# Side-chain swaps in a nanobody against a bacterial NTF2-family protein

The target is a bacterial protein of the nuclear transport factor 2 (NTF2) family, possibly one domain of a longer chain. Its site brings together a helix, neighboring strands and loops, and the end of the chain. The binder is a nanobody with three recognition loops, CDR1 to CDR3.

Target: MTTKEIVDKYFECVNKGDWDGWLELFDDKVVMDEQMLGHIEGRKDLAKGIEGLRSNKDFHNYPQEIVIEGERAVVICHLTTPFHNNKIDIRVANFYKIKNGKIVYFANFHDTAPFKG

Starting nanobody: EVQLVESGGGLVQPGGSLRLSCAASGRTFSFYREGWYRQAPGKGRELVAGILPRVGKTGYADSVKGRFTISRDNAKNTLYLQMNSLRPEDTAVYYCAFGLDFWYEIPDEKYDYWGQGTLVTVSS

The predicted pose of the binder on its target:
Amino acid sequence: MTTKEIVDKYFECVNKGDWDGWLELFDDKVVMDEQMLGHIEGRKDLAKGIEGLRSNKDFHNYPQEIVIEGERAVVICHLTTPFHNNKIDIRVANFYKIKNGKIVYFANFHDTAPFKG
Amino acid sequence: EVQLVESGGGLVQPGGSLRLSCAASGRTFSFYREGWYRQAPGKGRELVAGILPRVGKTGYADSVKGRFTISRDNAKNTLYLQMNSLRPEDTAVYYCAFGLDFWYEIPDEKYDYWGQGTLVTVSS
């Protein structure tokens, strides 16, 4: 899969709630610097960190602007989700590094105040 | 992977104090929930104190409220339980537990990593 195809599939899986398909996009040894989850190494730990999302049918993250350069991508996206007693409605920047058709590094950046609530 | 090691248990007289430590090591250091559990002989494991480090919220079992304090040192990646005014009924094996998933609602908490436990004995 190309970088564009992986990024497109990423958001397709998220918005369908296909978390198994989403996890398959990641390398087994992926490194993630998720702004709320923190530093995660390995797909097994990543799977643990998102287990609660499997029951969240209102988790939506829509890409608004996609910038691709080689095997790197930045996506500006719009995230909406319930979170405990709050509703999250924020813009997020996602950064991807792709290698051999898998996400090997992911980071995101956003306002954290709505999560602290 | 992630490993949790408890320390600071021991024998103490009623009214005494102990501080338990739980050092976390490994390449993942992204924990949404951290807690202390205890298990007395012949009883089930029960939550003693919990912390949500990313939001700074703490919670305590009624039996320990006002006597125990949970805290965290982010630089050392270490969770603490300060136990004051100890009573014989606090005698138990104490476990720390860490969970990655911040999407679960309380009380539907899930913990992914557990320590091996440290014994606290409170007796005259």
């Amino acid at each position: 899969m190309t970088t564009k195809e992986i990024v497109d599939k990423y958001f397709e899986c998220v918005n369908k709630g296909d978390w198994d398909g989403w996890l398959e996009l990641f390398d087994d040894k992926v490194v993630m610097d998720e702004q709320m989850l923190g530093h995660i190494e390995g797909r097994k730990d990543l799977a643990k960190g998102i287990e609660g999302l499997r029951s969240n049918k209102d988790f939506h993250n829509y890409p608004q602007e996609i910038v691709i350069e080689g095997e790197r991508a930045v996506v500006i996206c719009h995230l909406t989700t319930p979170f405990h007693n709050n509703k999250i409605d924020i813009r997020v920047a996602n950064f991807y590094k792709i290698k051999n058709g898998k996400i090997v590094y992911f980071a995101n950046f956003h306002d954290t105040a709505p999560f602290k609530g | 992977e992630v490993q949790l090691v408890e320390s600071g248990g021991g024998l103490v007289q009623p009214g005494g104090s102990l501080r338990l430590s739980c050092a976390a090591s490994g390449r993942t250091f992204s924990f949404y929930r951290e807690g202390w559990y205890r298990q007395a002989p012949g009883k089930g494991r029960e939550l003693v104190a919990g912390i949500l480090p990313r939001v700074g919220k703490t919670g305590y079992a009624d039996s320990v409220k006002g006597r125990f304090t949970i805290s965290r040192d982010n630089a050392k990646n270490t969770l603490y339980l300060q136990m004051n005014s100890l009573r014989p009924e606090d005698t138990a094996v104490y476990y720390c537990a860490f969970g990655l998933d911040f999407w679960y609602e309380i009380p539907d908490e899930k913990y992914d990593y557990w320590g091996q436990g440290t014994l606290v004995t409170v007796s005259s």

All structures and binding outcomes here are computed, and none has been measured. Residues are numbered sequentially along each chain, without an antibody numbering scheme.

At the outset, CDR1 lies along the target's L37 to E41, CDR2 reaches its M36 and K116, and CDR3 spans its D45–L53 helix and nearby hydrophobic residues. Every swap is in the binder, and each mutant is made from and compared with the working design, the best so far.

## L100→Q and F102→K

In CDR3, L100 rests against the target's D45 and K48, and F102 against its M36, L37, F83 and F115. Swapping them for glutamine and lysine leaves the nanobody a weaker predicted binder.

No reliable pose emerges. A charge among hydrophobic side chains is a plausible cost, though the swaps are not tested separately. The starting sequence remains the working design.

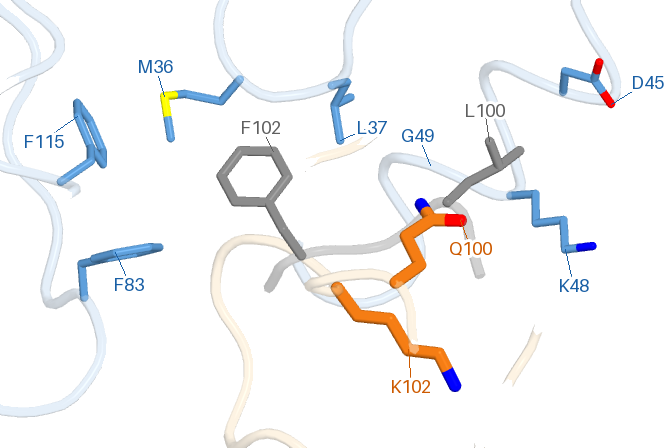
F102→K and L100→Q near target M36, L37, D45, K48, F83 and F115, with old side chains gray, new ones orange and target residues blue. Only one of the repeated predictions is pictured each time, with dashes for its possible hydrogen bonds; some don't hold up in repeat predictions, and the text doesn't count them.

## F29→L and D101→Q

F29 in CDR1 lies against the target's H39, their backbones hydrogen-bonded. D101 in CDR3 touches target G49 and bonds to the backbone of E51 and G52. Introducing leucine and glutamine likely disfavors complex formation.

The mutant cannot be placed confidently and is dropped. A short carboxylate accepts hydrogen bonds from backbone amides well, and longer, neutral glutamine may substitute poorly.

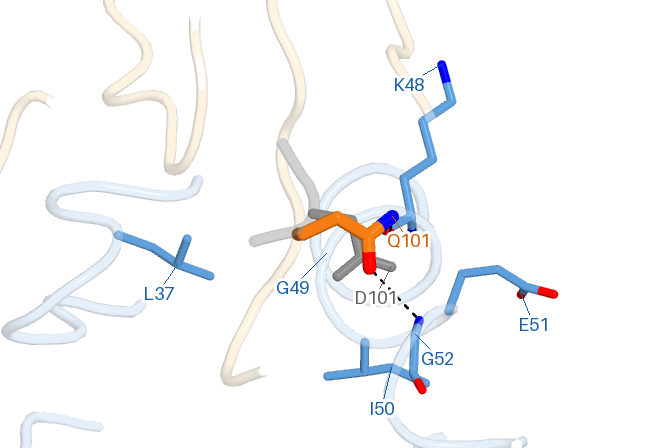
D101→Q beside the target's K48 to G52.

## L100→Y

This swap puts an aromatic ring where CDR3's leucine touches the target's D45 and K48. With L100→Y, the binder likely ranks above the working design, which it replaces.

Y100 keeps only the K48 contact. Elsewhere, binder L52 gains target H84, while binder D112 leaves K48. The ring may offer a broader surface for the lysine's long side chain.

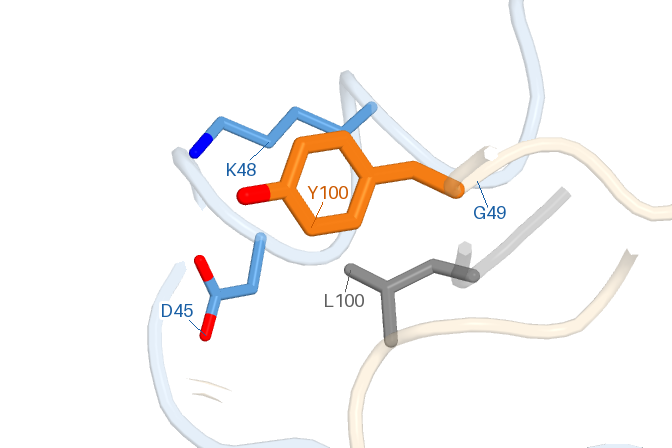
L100→Y with target D45, K48 and G49.

## S30→N, K57→Y, Y104→A and E105→F

S30 in CDR1 now has no steady partner, and K57 in CDR2 leans on the target's H84. In CDR3, Y104 covers target E51 and G52, and E105 grazes H84. If all four swaps are made, binding is predicted to be better.

Y57 touches target H84 and G117 and hydrogen-bonds to N85, whereas N30, A104 and F105 make only glancing contacts. Binder F102 gains a backbone bond to target G49, W103 reaches I50, and I106 reaches H84. The gain may come from the tyrosine or from a resettled CDR3. All four swaps are carried forward.

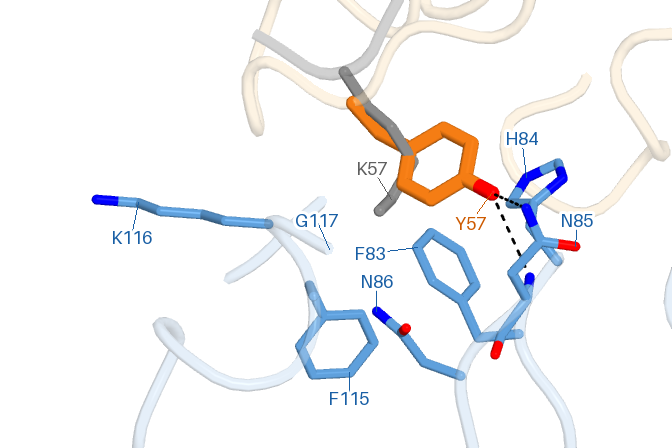
K57→Y among target H84, N85 and G117.

## R54→E and D101→Y

The binder's R54, in CDR2, lies on target M36 and L37 and bonds to the M36 backbone. D101 holds the backbone of target E51 and G52. Glutamate and tyrosine at these positions leave a far weaker predicted binder.

There is no dependable pose, and the pair is rejected. Either the charge reversal or the loss of the small carboxylate could be responsible.

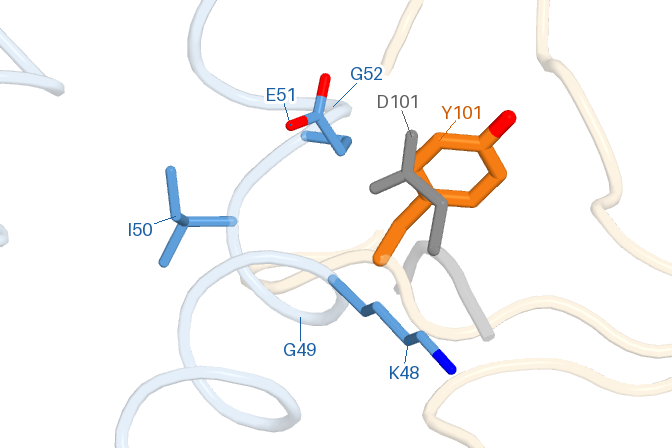
D101→Y next to target G49, E51 and G52.

## Y57→N and F105→Y

Y57 in CDR2 engages the target's H84, N85 and G117, while F105 in CDR3 only brushes H84. Changing them to asparagine and tyrosine likely disfavors complex formation.

N57 turns to target K116 and the G117 backbone, giving up H84 and N85. Y105 settles on H84 and bonds to its backbone, which apparently does not compensate. Neither swap is kept.

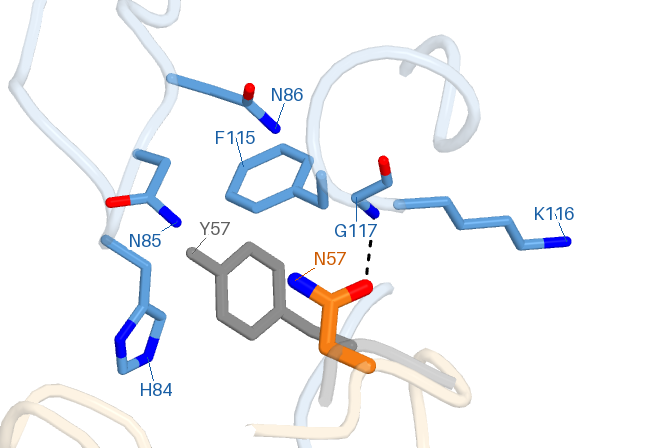
Y57→N with target H84, N85, K116 and G117.

## L52→T and Y57→L

Both CDR2 residues touch the target's H84, with L52 also reaching F83, and Y57 reaching N85 and G117. With threonine and leucine, the binder likely ranks far below the working design, which stays.

No convincing pose is found. Shortening both side chains may leave H84 poorly covered, and leucine cannot reproduce tyrosine's hydrogen bonds.

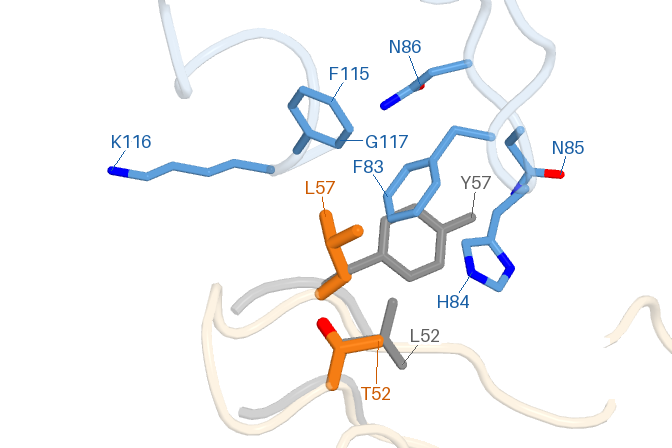
Y57→L and L52→T, laid onto the earlier design's pose, near target F83, H84, N85 and G117.

## Y32→F, Y57→K, Y100→L and I106→W

Y32 in CDR1 touches target L37 and bonds to its backbone. Y57 meets target H84, N85 and G117, and in CDR3, Y100 meets K48 and I106 meets H84. If these swaps are made, two of them reversions, binding is predicted to be poorer.

F32 keeps L37 but, lacking a hydroxyl, loses the bond. K57 contacts target F83, H84 and G117 without N85, L100 regains D45, and W106 finds no steady partner. Binder D101 also loses its bond to E51. The set is discarded, with the reversion of the favorable L100→Y one probable cost.

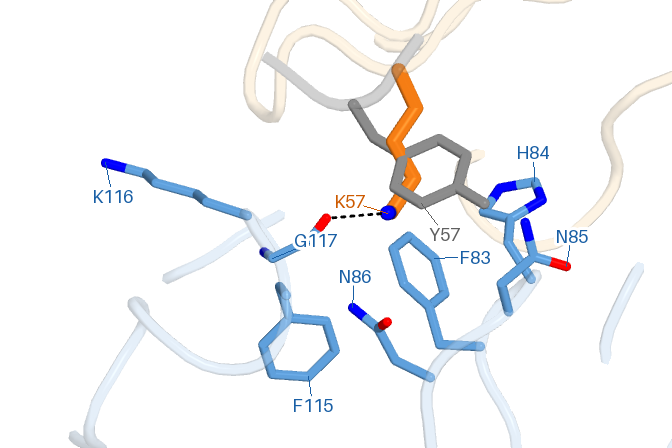
Y57→K beside target F83, H84, N85 and G117.

## V55→G and F102→A

V55 in CDR2 touches the target's M36 and F115. F102 in CDR3 nestles against M36, L37 and F83, with a backbone bond to G49. Trimming them to glycine and alanine leaves a much weaker predicted binder.

The mutant has no trustworthy pose and is set aside. Both swaps remove nonpolar bulk, probably leaving the hydrophobic patch unfilled.

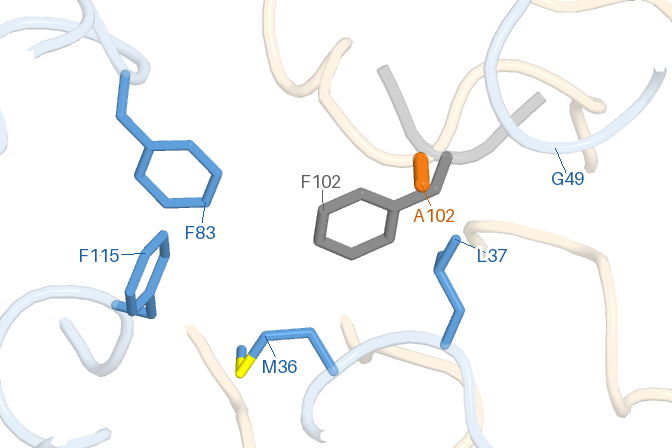
F102→A facing target M36, L37, F83 and F115.

## Y100→K, D101→L, F105→H and I106→Y

Along CDR3, Y100 lies on target K48, D101 bonds to E51 and G52, F105 skims H84, and I106 presses against it. This combination is predicted to strongly disfavor complex formation.

It yields no reliable pose and is not retained. K100 would put like charge beside the target's K48, and a leucine side chain at 101 cannot hydrogen-bond, but no single cause is isolated.

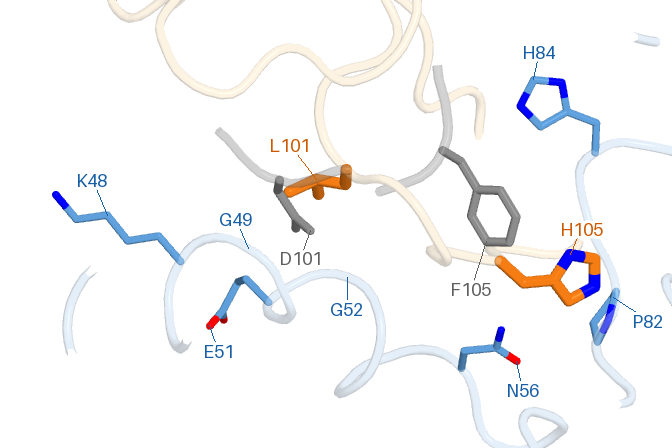
D101→L and F105→H with target E51, G52 and H84.

## W103→L and I106→M

W103 in CDR3 sits among the target's I50, G52, L53, F59, T81 and F83, and I106 touches H84. With leucine and methionine, the binder likely ranks well below the working design.

The complex cannot be modelled confidently, so both swaps are dropped. Leucine is probably too small for the space the indole ring occupies.

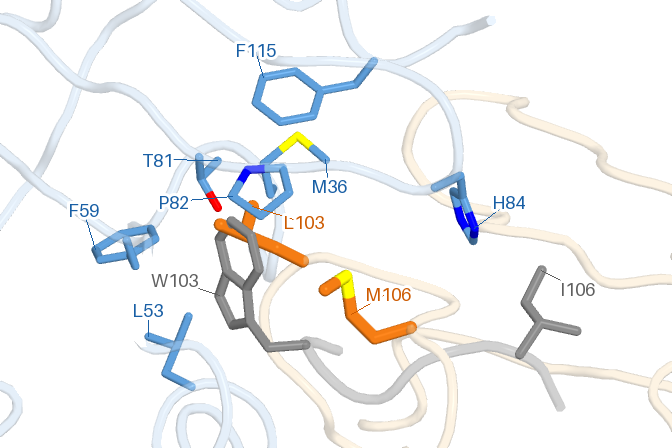
W103→L and I106→M near target L53, F59, T81 and H84.

## D108→N

D108 in CDR3 has no steady target contact. If it becomes neutral asparagine, binding is predicted to be poorer.

N108 just grazes target S55. Binder F105 gains F83, but L52 and I106 lose H84, and Y57 loses its bond to the N85 backbone. The aspartate, which is retained, may act indirectly through charge or loop shape.

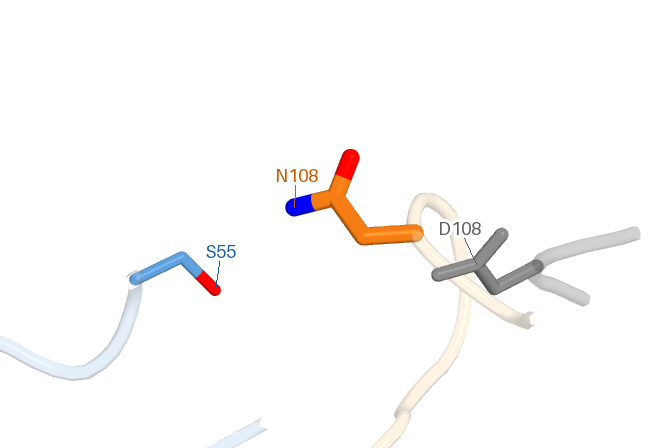
D108→N near target S55.

## F105→E and P107→D

In CDR3, F105 brushes the target's H84, and P107 has no steady partner. Making both acidic leaves the nanobody a stronger predicted binder.

E105 still only brushes H84, and D107 makes no lasting contact. Binder Y57 even loses its bond to the N85 backbone, and I106 leaves H84. The contacts do not explain the gain, though polar residues may suit an exposed stretch. This becomes the working design.

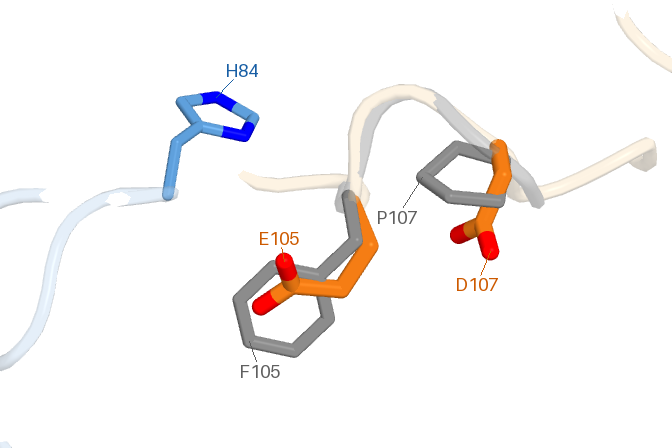
F105→E and P107→D with target H84.

## N30→S, Y32→T, Y57→R and A104→R

In CDR1, N30 skims target H39 and D45, while Y32 bonds to L37 and touches G49. Y57 in CDR2 meets H84, N85 and G117, and A104 in CDR3 grazes G52 and H84. Together these swaps likely leave complex formation about unchanged.

S30 bonds to the target's H39 backbone, and R57 keeps H84 and G117 while bonding to the backbone of F115 and K116. T32 touches L37 without a bond, R104 stays peripheral, and binder F102 loses L37 and its G49 bond. Gains and losses may cancel, and the working design stands.

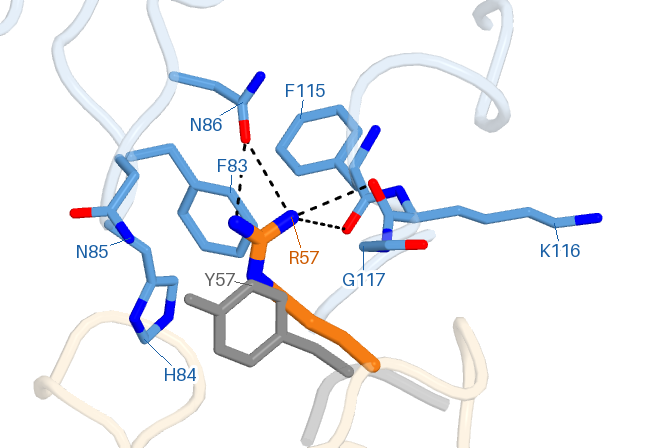
Y57→R among target H84, F115, K116 and G117.

## L52→K and G56→Q

In CDR2, the binder's L52 lies on target F83 and H84, and G56 has no steady contact. With lysine and glutamine, the binder likely ranks above the working design, and both swaps are adopted.

K52 lies along H84 and hydrogen-bonds to it, while Q56 grazes target K116 and G117. Binder V55 moves from M36 to F83 and gains a backbone bond to G117, and N30 bonds to the H39 backbone. Binder R54 and Y57 lose their bonds to M36 and N85. Lysine's nonpolar stem and polar tip may suit histidine, although Q56 could also contribute.

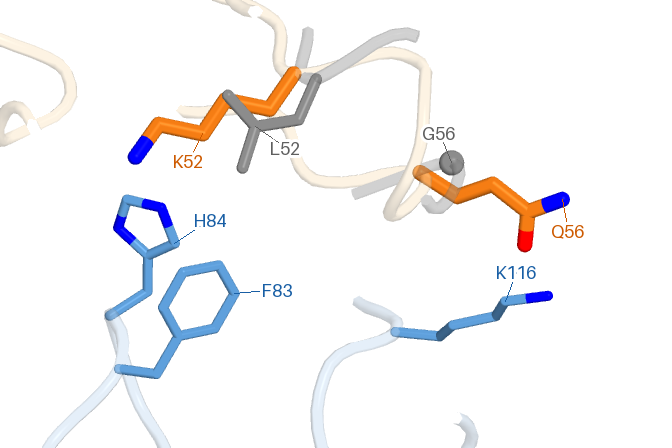
L52→K and G56→Q near target F83, H84 and K116.

## Y32→W and R54→K

Y32 in CDR1 touches and bonds to target L37. The binder's R54 in CDR2 now only skims M36, L37, G38 and K116. If they become tryptophan and lysine, binding is predicted to be far poorer.

W32 keeps the L37 bond and adds target I40, K54 grazes Q35 and M36, and binder D101 loses its bond to E51. These modest changes hardly account for so large a drop. The pair is rejected.

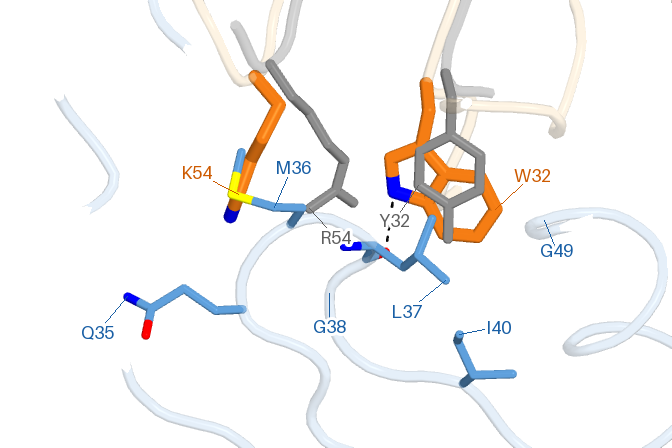
Y32→W and R54→K with target Q35, M36, L37 and I40.

## F102→M

F102 in CDR3 contacts the target's M36, L37 and F83 and bonds through its backbone to G49. Methionine here leaves a weaker predicted binder.

M102 keeps all of these except F83. CDR2 picks up contacts with target M36, L37 and G117, while binder N30 loses its H39 bond. The phenylalanine stays, probably favored because a rigid ring reaches F83 better than a flexible chain.

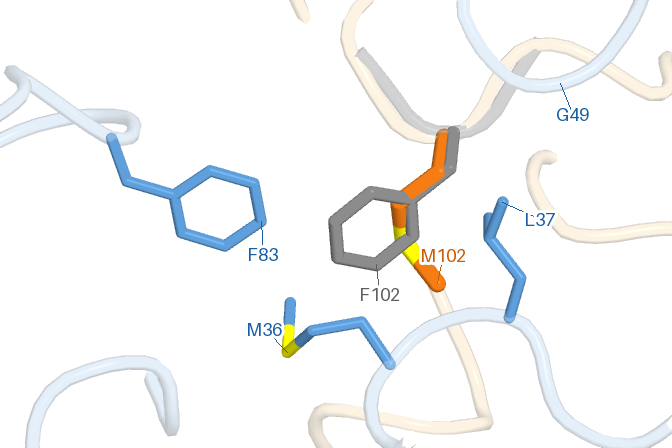
F102→M against target M36, L37, G49 and F83.

## Y57→E, D101→P, F102→I and W103→Y

Y57 in CDR2 rests on target H84. In CDR3, D101 holds E51 and G52, F102 meets M36, L37 and F83, and W103 fills the hollow lined by I50, L53, F59, F83 and F115. Replacing all four is predicted to strongly disfavor complex formation.

No credible pose remains, and none of the swaps is kept. Proline removes the carboxylate and constrains the backbone while its neighbors shrink, probably disrupting the loop's fit.

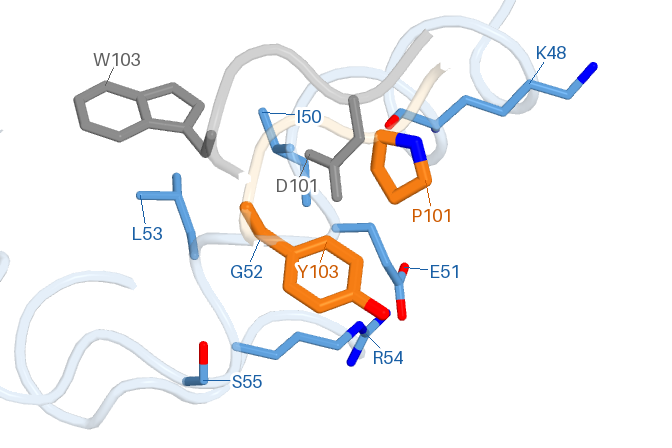
W103→Y and D101→P, laid onto the earlier design's pose, beside target I50, E51, G52 and L53.

## The final design

The best design overall is the mutant that introduces L52→K and G56→Q. It also carries S30→N, K57→Y, L100→Y, Y104→A and P107→D, with position 105 back to glutamate. It is predicted to bind far better than the start, with moderate confidence in the modelled interface.

Final nanobody: EVQLVESGGGLVQPGGSLRLSCAASGRTFNFYREGWYRQAPGKGRELVAGIKPRVQYTGYADSVKGRFTISRDNAKNTLYLQMNSLRPEDTAVYYCAFGYDFWAEIDDEKYDYWGQGTLVTVSS

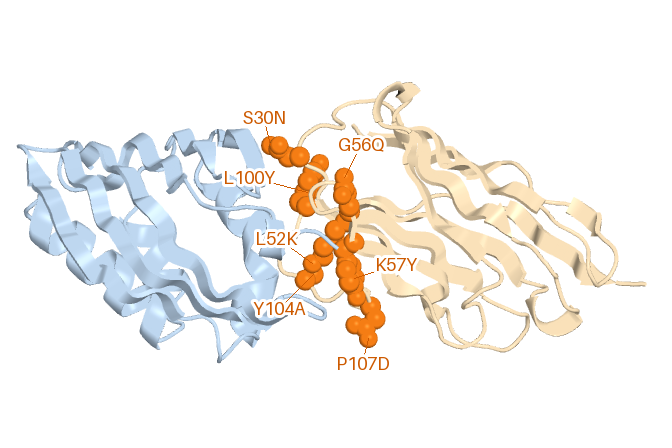
The final complex, with the target pale blue, the binder pale orange and side chains that differ from the start as orange spheres.

## What this target wants from a binder

The predictions favor an interface centered on CDR3 positions 100 to 103. Tyrosine at 100 is preferred to leuc against the target's K48, and aspartate at 101 suits the backbone of E51 and G52. Phenylalanine at 102 covers target M36, L37 and F83, and tryptophan at 103 fills the neighboring hydrophobic hollow. Only the preferences at 100 and 102 rest on single swaps.

Around this core, the favored binder sets K52 and Y57 against target H84, and V55 against F83 and F115. Arginine at 57 appears tolerable in combination with other changes. In CDR1, N30 and Y32 hydrogen-bond to the backbone of target H39 and L37, and R27 forms a salt bridge with D45. Acidic residues at binder positions 105, 107 and 108 accompany the best predictions despite little direct contact.

The predictions argue against shrinking or charging the aromatic pair at 102 and 103, replacing D101, or neutralizing D108. They also counsel caution at the binder's R54, since both mutants that alter it, each with a second swap, are predicted to bind far worse.